The target was the translesion DNA synthesis-associated protein ImuA from Sutterella, possibly a single domain of it.

Target sequence: MSTAAVLSDFFTAALREARSERPASLASRIPALDELTEGGFPVNALTELFIPHAGIGEVRMLLPALASLKHVTWVLPCDSEAAPYAPALADAGLDLDRQLFSIPSTPEEAFWCAEQAAASGETSAVVVWLNPLVHGKDGAALARLDMAAHSTGTTIFLIRPSSMACTPSPAELRLMLRPGRSGTVHVRATRRGAFFDRTREADVSLEERPLVPAPRACRRKVQQALASARLSPAC

Starting minibinder sequence: MRKFTTKFKLKNGTLEITIEIPDDETDDIIENPPGAILTFELDDGTIEEEQVGDATAYKVNDKVYSVDIDGLNFTVPKEN

Predicted structure:
């Protein structure tokens, strides 16, 4: 077994100094999660949320942070009826007039929509549900999203199936979610970067009101609105 | 093999990250690219060098690689 050759203390310190500007953090505004992640979600970067199934709390985990942002673009699951429920978004403090929704037909379209939204520089955050692509090409697509996030100052949240958690990714924060004790979500957080080696875990309470999936008729109206051009027409 | 480098001016000197990618490489994720080397030139002219044994390069586009070393990510341009 190769222990990937451990860098000397000298070069470890040099690499960390080269990245010592701590990226700004977007507080999750969930105290246990902010403690677990040492300040919340990295801004202008990728955060992955690995879920075993839809509706475990992945959207509810994000809503308090997203309410502090001006514009959010949602790239919805291409084959799922799970979607953010508009009244729940409004109740969390999101301005529905500043939300853009994309309804991709394929995982490839989901990556494309997310990349275009982030590259536009017109949205504060992108929330995208990503199913697997052809093996090996997910990495390049993720690297493009990471580049877009850094270049335009966009924060990207990637909701991915747990089966993808073992694949390489440029994401600065990776959150593995699973059912926790009584009304909680168990979160295992792996953060890349200078001060972590690091997996940390905690049970996180998201308050005991799970998100309600949108009614099918409501989702159809959202899909129709998104198809009409709320997405940036540029690339 | 082509070499790609990036440099960082740090407190006590300059860190240079170098990777080598085969000319015919087609993969978008390149684990442990050959010739991944860290070089540090101290302000007094002393040079330290260490080969990296665990790096991942991501082919982002025609202009850059995104390189993960020791859990840290760096952008390495393809054009010198």
């Amino acid at each position: 077994m190769s222990t990937a050759a451990v860098l000397s203390d000298f070069f470890t310190a040099a690499l960390r100094e080269a990245r010592s500007e701590r990226p700004a953090s977007l507080a999750s505004r969930i105290p246990a999660l902010d403690e677990l992640t040492e300040g919340g979600f990295p801004v202008n970067a990728l955060t992955e949320l690995f879920i075993p199934h839809a509706g475990i709390g992945e959207v509810r985990m994000l809503l308090p942070a997203l309410a502090s942002l001006k514009h959010v673009t949602w790239v919805l699951p291409c084959d799922s009826e799970a979607a953010p429920y508009a009244p729940a978004l409004a109740d969390a403090g999101l301005d529905l007039d500043r939300q853009l929704f994309s309804i991709p037909s394929t995982p490839e379209e989901a990556f494309w929509c997310a990349e275009q939204a982030a590259a536009s520089g017109e949205t504060s955050a992108v929330v995208v549900w990503l199913n697997p692509l052809v093996h090996g090409k997910d990495g390049a697509a993720l690297a493009r999203l990471d580049m877009a996030a850094h270049s335009t100052g966009t924060t990207i949240f990637l909701i991915r199936p747990s089966s993808m958690a073992c694949t390489p990714s440029p994401a600065e924060l990776r959150l593995m979610l699973r059912p926790g004790r009584s009304g909680t979500v168990h979160v295992r957080a792996t953060r890349r970067g200078a001060f972590f080696d690091r997996t940390r875990e905690a049970d996180v309470s998201l308050e005991e009101r799970p998100l309600v999936p949108a009614p099918r008729a409501c989702r159809r109206k959202v899909q129709q609105a998104l198809a009409s051009a709320r997405l940036s027409p540029a690339c | 093999m082509r070499k790609f480098t990036t440099k960082f001016k740090l407190k006590n000197g300059t860190l240079e990250i170098t990777i080598e990618i085969p000319d015919d490489e087609t993969d978008d994720i390149i684990e442990n690219p050959p010739g991944a080397i860290l070089t540090f030139e101290l302000d007094d002219g002393t040079i330290e060098e260490e080969q990296v044994g665990d790096a991942t390069a991501y082919k982002v586009n025609d202009k850059v690689y995104s390189v993960d070393i020791d859990g840290l990510n760096f952008t390495v341009p393809k054009e010198n």

Every structure and effect reported here came from a computer prediction of the complex, and none was measured.

The first mutant changed E to A at position 49, in the binder's fifth strand, and the predicted verdict was reduced binding. The mutation traded an acidic side chain for a methyl group. Neither the starting design nor the mutant could be placed on the target with confidence, so no contact could explain the decline. The starting design remained the parent, the best design so far and the basis for the next mutant.

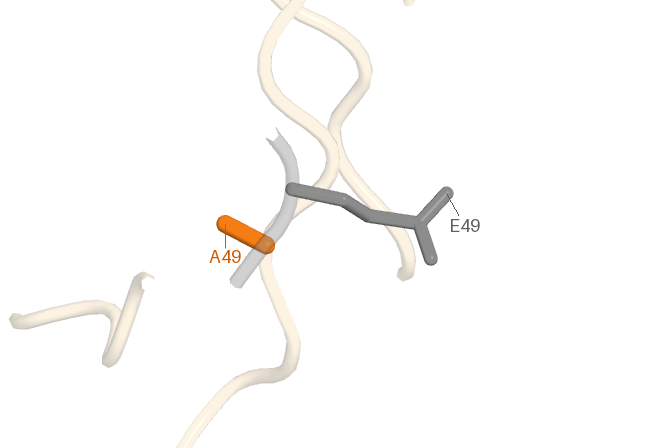
E to A at binder position 49, with the old binder laid onto the new pose and no target residue near enough to draw; close-ups show old side chains in gray, new ones in orange and target residues in blue. Throughout, dashed lines are the polar contacts of just the one model drawn; the text counts only contacts that most of the models share.

With V to M at position 60, in the sixth strand, predicted affinity stayed about level with the parent's. The longer, more flexible methionine found no consistent partner on the target, and the parent offered no reliable pose for comparison. The mutation was not kept.

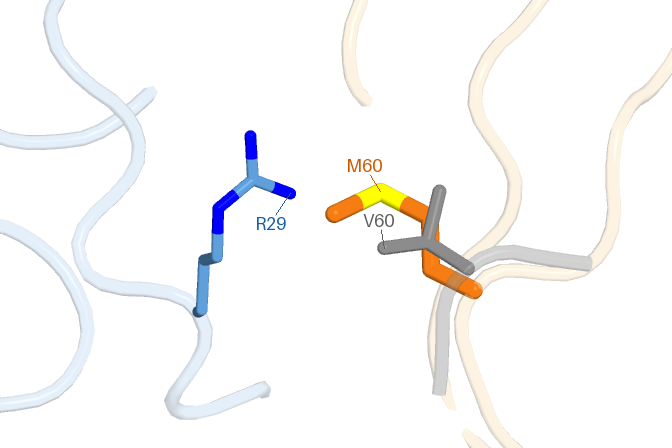
V to M at binder position 60 with target R29, the old binder laid onto the new pose.

The next mutant combined I to E at position 29, in the third strand, with F to Y at position 40, in the fourth. Relative to the parent, it was predicted to be a far better binder. Where the placement had been uncertain, there was now a defined interface. Binder E29 lay against target K137 and A140 and hydrogen bonded to the backbone of G139 and A140. Binder Y40 rested on F10, F11 and A14, in a helix near the target's N terminus.

Both pairings made chemical sense. A carboxylate can accept hydrogen bonds from the backbone amides exposed at the start of a helix, which isoleucine cannot, and a tyrosine ring suits an aromatic patch. Because the mutations arrived together, neither could take the credit alone. Both were carried into the new parent.

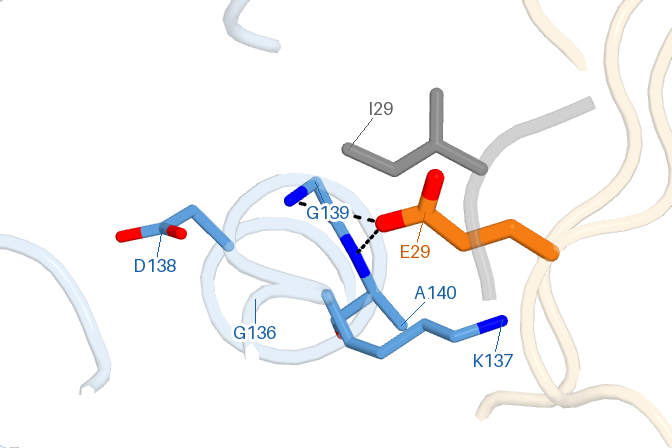
I to E at binder position 29, with target G136, K137, D138, G139 and A140.

For L to M at position 72, in the eighth strand, the computed verdict was weaker binding. The leucine had packed against target L15 and R16, and the methionine did the same while also reaching R19. However, binder N73 lost its backbone hydrogen bond to R19, and binder E29 lost its packing and hydrogen bond with A140. The extra reach may have come at the price of a slightly shifted fit. The parent was retained.

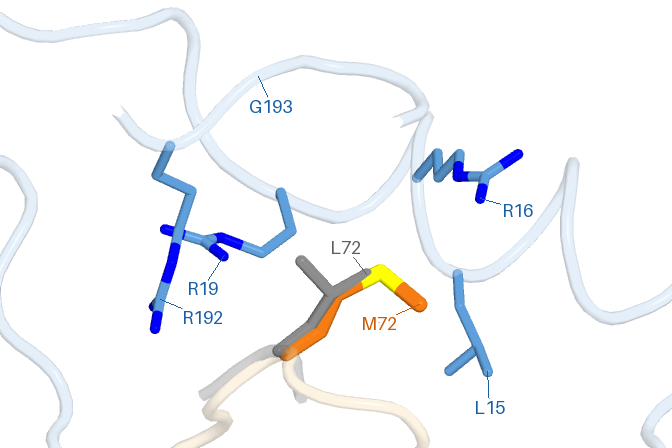
L to M at binder position 72, with target L15, R16, R19, R192 and G193.

Following E to Y at position 48 and E to Q at position 50, both in the fifth strand, expected affinity was roughly maintained. Y48 covered target F10 and F11, as the glutamate had. Q50 kept the packing on target L7 and F11 and the hydrogen bonds to the side chain and backbone of S8. It no longer packed on S8, but added a hydrogen bond to the backbone of V6. This edge of the interface apparently did not need either negative charge, provided that similar packing and hydrogen bonding remained. Neither mutation was adopted.

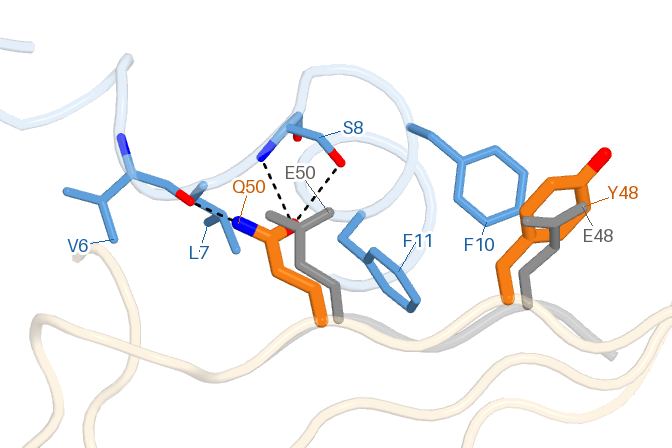
E to Q at binder position 50 and E to Y at position 48, with target V6, L7, S8, F10 and F11.

Pairing E to M at position 48 with V to Y at position 60 made a poorer predicted binder than the parent. M48 still lay on target F10 and F11. The valine had sat against A143, R144 and M147 of a target helix, whereas the tyrosine gave up A143 and reached out to hydrogen bond with E115. Binder Y65 picked up contacts with target A143 and D146, but binder E29 lost its hydrogen bonds to G139 and A140 and its packing on A140. The large ring may have altered how the binder sat along this helix, although the methionine's share was not separated out. The mutant was discarded.

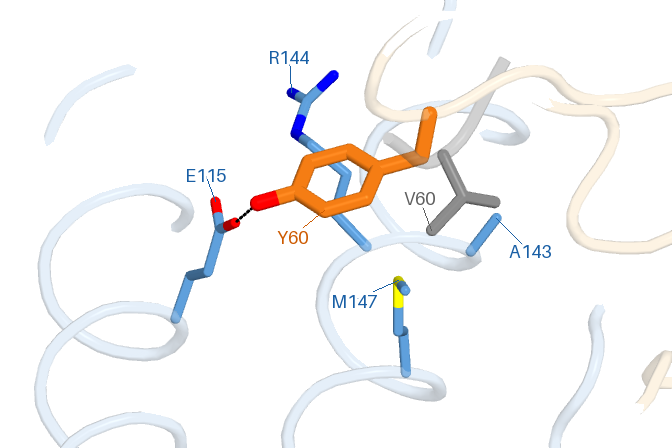
V to Y at binder position 60, with target E115, A143, R144 and M147.

The predicted verdict on I to L at position 17, in the second strand, together with L to I at position 72, was greatly reduced binding. Binder I17 had only grazed target L15, and the leucine made no lasting contact. I72 stayed on target L15 but exchanged R16 for R19, while binder D70 came away from target L7. These modest differences did not explain so large a drop. Moving a side-chain branch can disturb packing within a small fold, which was one possible cause. The parent was unchanged.

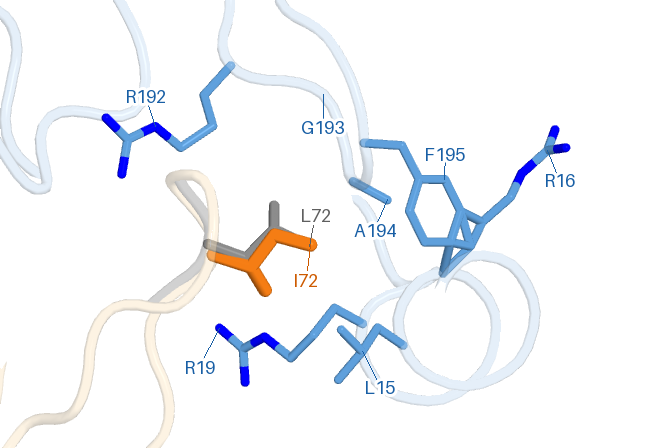
L to I at binder position 72, with target L15, R16, R19 and the stretch from R192 to F195.

After E to V at position 49 and F to L at position 74, in the eighth strand, modelled affinity fell sharply. The mutant could no longer be positioned reliably. In the parent, E49 had merely brushed target F11, while F74 had packed against target L15 and R19. A phenyl ring offers a broad face to a leucine and to the long stem of an arginine, so its loss was a plausible cause. Position 49 could also have contributed, since alanine there had lowered the prediction for the starting design. Both mutations were dropped.

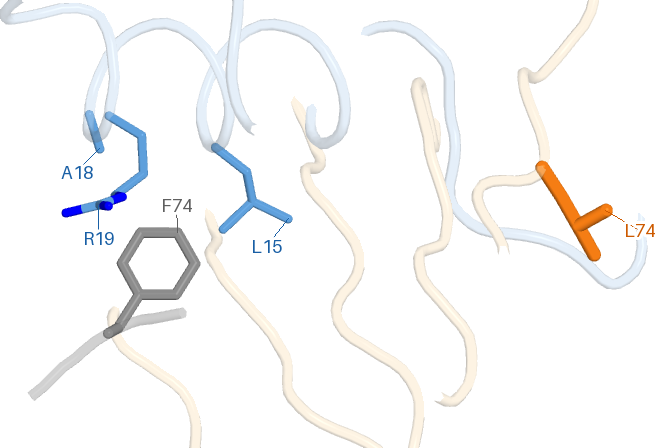
F to L at binder position 74, laid onto the parent's pose, with target L15, A18 and R19.

Against the parent, D to F at position 27, in a binder loop, gave a much poorer predicted binder. The aspartate had formed a salt bridge with target K137, and the phenylalanine found no stable contact. Neighboring binder D28 took over the salt bridge, but E29 lost its packing on K137 and its hydrogen bonds to G139 and A140. A bridge to the lysine was therefore not enough in itself. An acid at position 27 probably also helped to hold this part of the binder in register. The aspartate stayed.

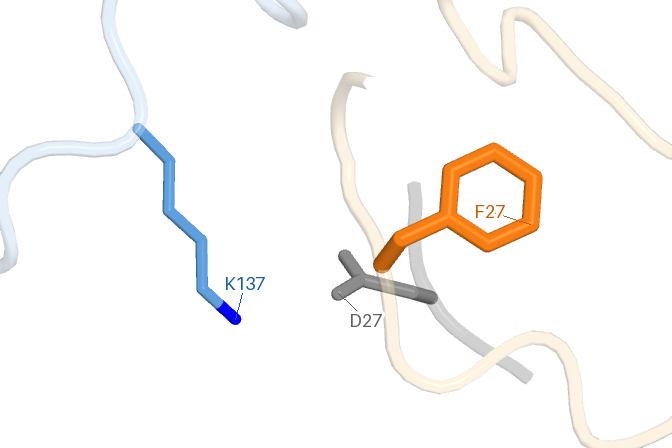
D to F at binder position 27, with target K137.

For Y to D at position 40 with E to S at position 49, the computed verdict was far weaker binding. No dependable pose remained. Y40 had covered target F10, F11 and A14, and a short, charged aspartate would be a poor substitute on such a nonpolar surface. That seemed the likelier cause, given how little E49 touched the target, but the serine could not be cleared. The mutant was set aside.

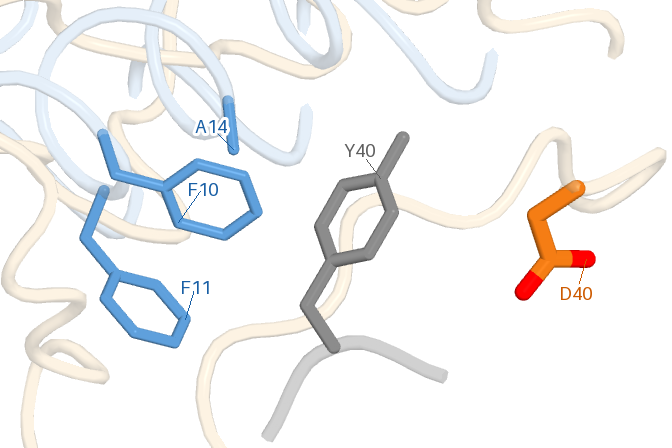
Y to D at binder position 40, laid onto the parent's pose, with target F10, F11 and A14.

Predicted affinity dropped steeply with E to M at position 29 alone. The glutamate's packing on target K137 and A140 and its hydrogen bonds to the G139 and A140 backbone disappeared, and the methionine made no regular contact in return. This single mutation showed that position 29 mattered in this parent, and suggested that a nonpolar side chain was ill suited to the polar start of the target helix. The glutamate was retained.

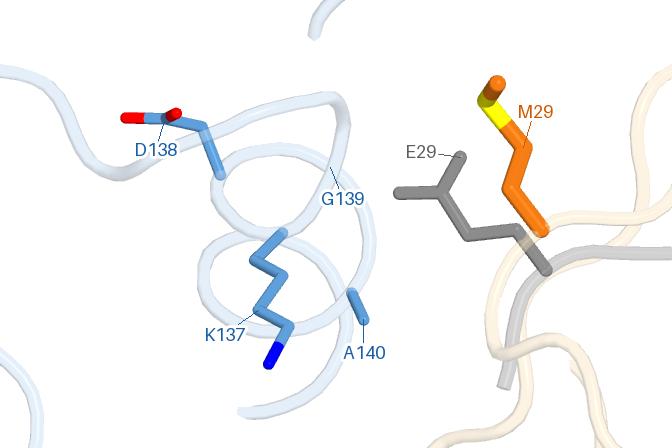
E to M at binder position 29, with target K137, D138, G139 and A140.

Combining E to M at position 29 with D to N at position 70, in a loop, also yielded a far poorer predicted binder than the parent. This time M29 settled on target P168, and binder D28 touched A140, but the glutamate's hydrogen bonds were again missing. N70 packed on target L7 as the aspartate had, while binder G71 lost a backbone hydrogen bond to target R192. The methionine alone had caused a large loss, so little could be concluded about the asparagine beyond its failure to compensate. Neither was kept.

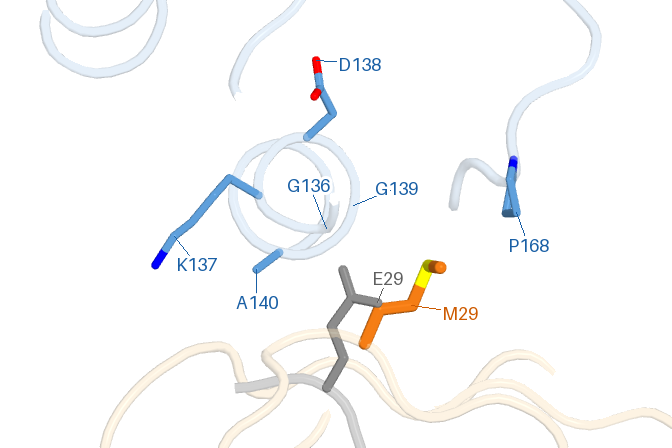
E to M at binder position 29, with target G136 through A140 and P168.

The modelled verdict on L to E at position 15, in the second strand, plus T to Y at position 39, in the fourth, was severely reduced binding. The mutant's placement on the target became uncertain. Binder L15 had nestled against target F11, A14 and L15, whereas T39 had only skimmed F11. Burying a carboxylate among those nonpolar residues would be costly, which pointed to the glutamate, though the bulky tyrosine may have added to the loss. The parent stood.

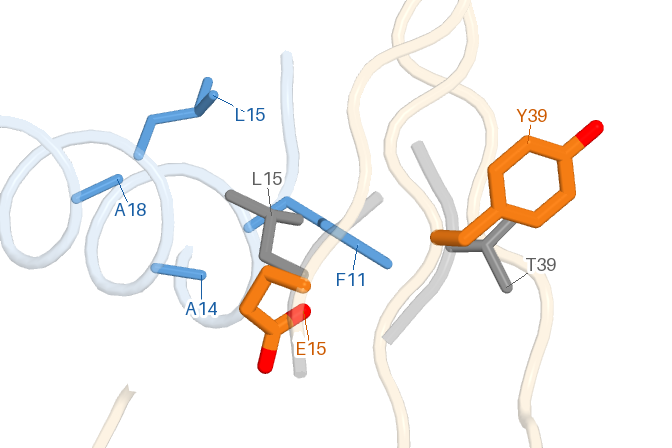
L to E at binder position 15 and T to Y at position 39, laid onto the parent's pose, with target F11, A14, L15 and A18.

With L to E at position 72, expected affinity rose above the parent's. The glutamate left the leucine's contacts with target L15 and R16 and lay against R19. Binder Y58 lost its packing on target A143, and binder N73 lost its backbone hydrogen bond to R19, so the contacts alone did not account for the gain. Charge offered a likely reason: target R16, R19 and R192 were all nearby, and an acid could complement them as leucine, methionine and isoleucine could not. This mutant became the parent.

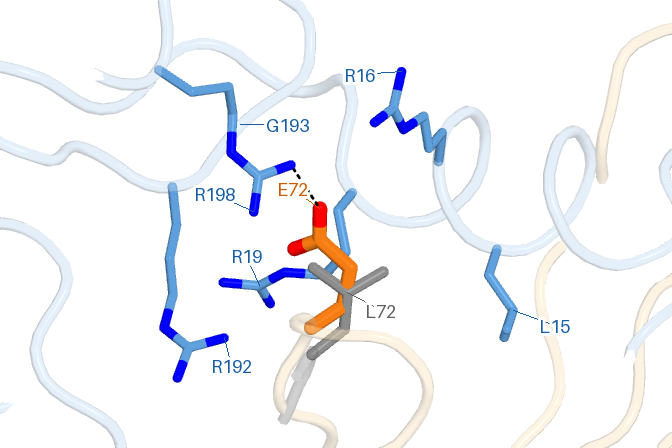
L to E at binder position 72, with target L15, R16, R19, R192, G193 and R198.

Relative to that parent, T to S at position 18, in the second strand, with N to F at position 73, in the eighth, made a better predicted binder. Neither residue at position 18 had a persistent contact with the target. N73 had touched only target P170, but the phenylalanine spread across P168, S169 and P170, and its backbone hydrogen bonded to R19. Binder I69 lost contact with target L15, and binder G71 lost its backbone hydrogen bond to R192. Aromatic rings pack well on prolines, so F73 was the more probable source of the gain, although it was not tested alone. Both mutations were carried forward.

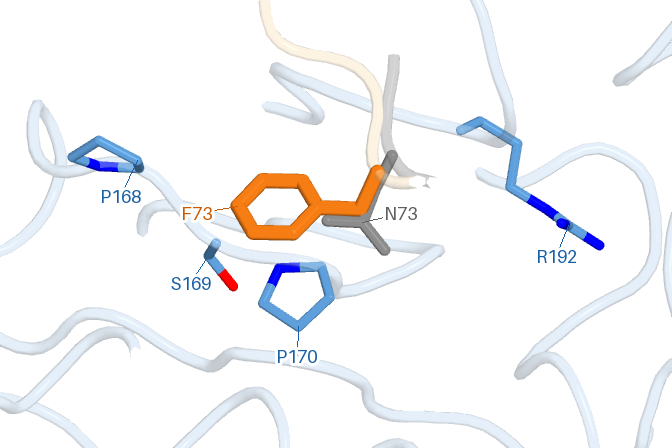
N to F at binder position 73, with target P168, S169, P170 and R192.

For E to R at position 29, the predicted verdict was essentially unchanged binding. The arginine gave up the glutamate's packing and hydrogen bonds and only just reached target G136, while binder D28 gained contact with A140. The contacts did not explain why this was tolerated when methionine had not been. Arginine may have been acceptable because it is polar, or the new residues at positions 72 and 73 may have made the binder less dependent on this site. The parent kept E29.

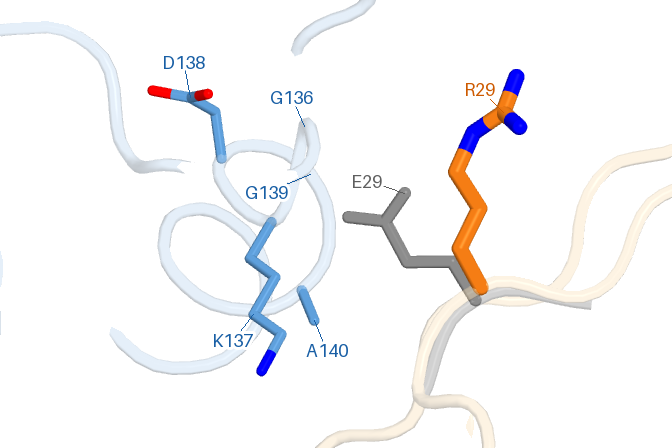
E to R at binder position 29, with target G136, K137, D138, G139 and A140.

Computed affinity held roughly steady after V to A at position 64, in the seventh strand. The valine had packed on target M147, and the smaller alanine no longer did. Binder I69 regained contact with target L15, while F73 lost its backbone hydrogen bond to R19. Either these changes balanced out or the valine's contact contributed little. The mutation was not taken up.

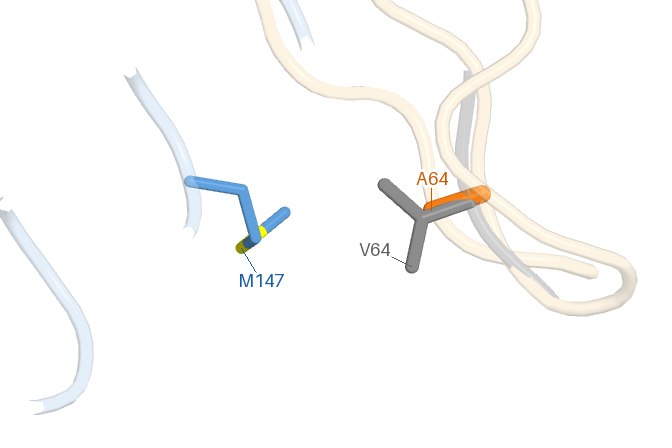
V to A at binder position 64, with target M147.

Compared with the parent, D to E at position 27 with E to K at position 49 gave a roughly equivalent predicted binder. The longer acid preserved the salt bridge to target K137, suggesting that charge mattered more than exact length there. K49 brushed target F11 as lightly as the glutamate had, and reversing the charge had no evident cost in this pairing. The parent was retained.

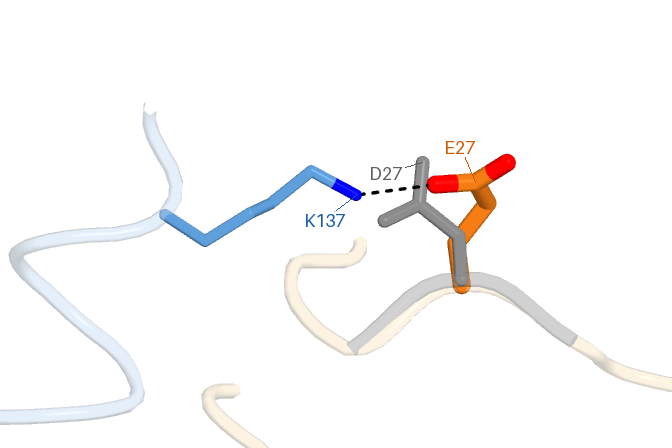
D to E at binder position 27, with target K137.

The best design overall was thus the parent carrying I to E at position 29, F to Y at position 40, L to E at position 72, T to S at position 18 and N to F at position 73. It was predicted to bind far better than the starting design, with a confidently modelled interface.

Final sequence: MRKFTTKFKLKNGTLEISIEIPDDETDDEIENPPGAILTYELDDGTIEEEQVGDATAYKVNDKVYSVDIDGEFFTVPKEN

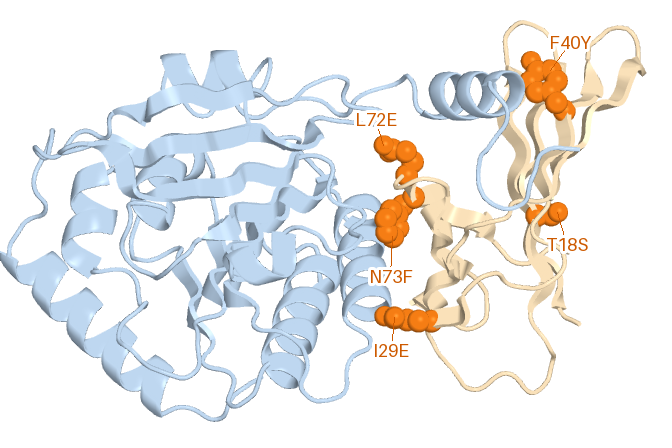
The final complex, with the target in pale blue, the binder in pale orange and the side chains that differ from the start as orange spheres.

The predictions favored a binder that covered the target's N-terminal helix with nonpolar and aromatic side chains. Binder L15, L38, Y40 and F74 lay over target F10, F11, A14 and L15, and binder F8 and L10 extended that cover to A18. Mutants that put an acid at position 15 or 40, or shrank the ring at 74, lost their pose, though each carried a second mutation. At the edge of this patch, the models accepted glutamate or tyrosine at position 48, and glutamate or glutamine hydrogen bonding to target S8 at position 50.

Around that center, the predictions favored acids facing the target's basic residues. Position 27 accepted either aspartate or glutamate opposite K137. Position 72 did best with glutamate, which in the final model formed a salt bridge with target R19 and packed on A194 and F195. Beside it, the best design had an aromatic ring at position 73, on target P168 to P170. Glutamate at position 29 bonded to the target backbone at G139 and A140, although arginine was tolerated in the final background, and a compact valine at position 60 fitted against target A143, R144 and M147.

The predictions argued against nonpolar replacements at positions 27 and 29 and, less firmly, against a bulky ring at 60 or a small or nonpolar residue at 49. They also gave no reward for contacts as such, since several mutants that gained new ones while losing established ones were predicted to bind less well.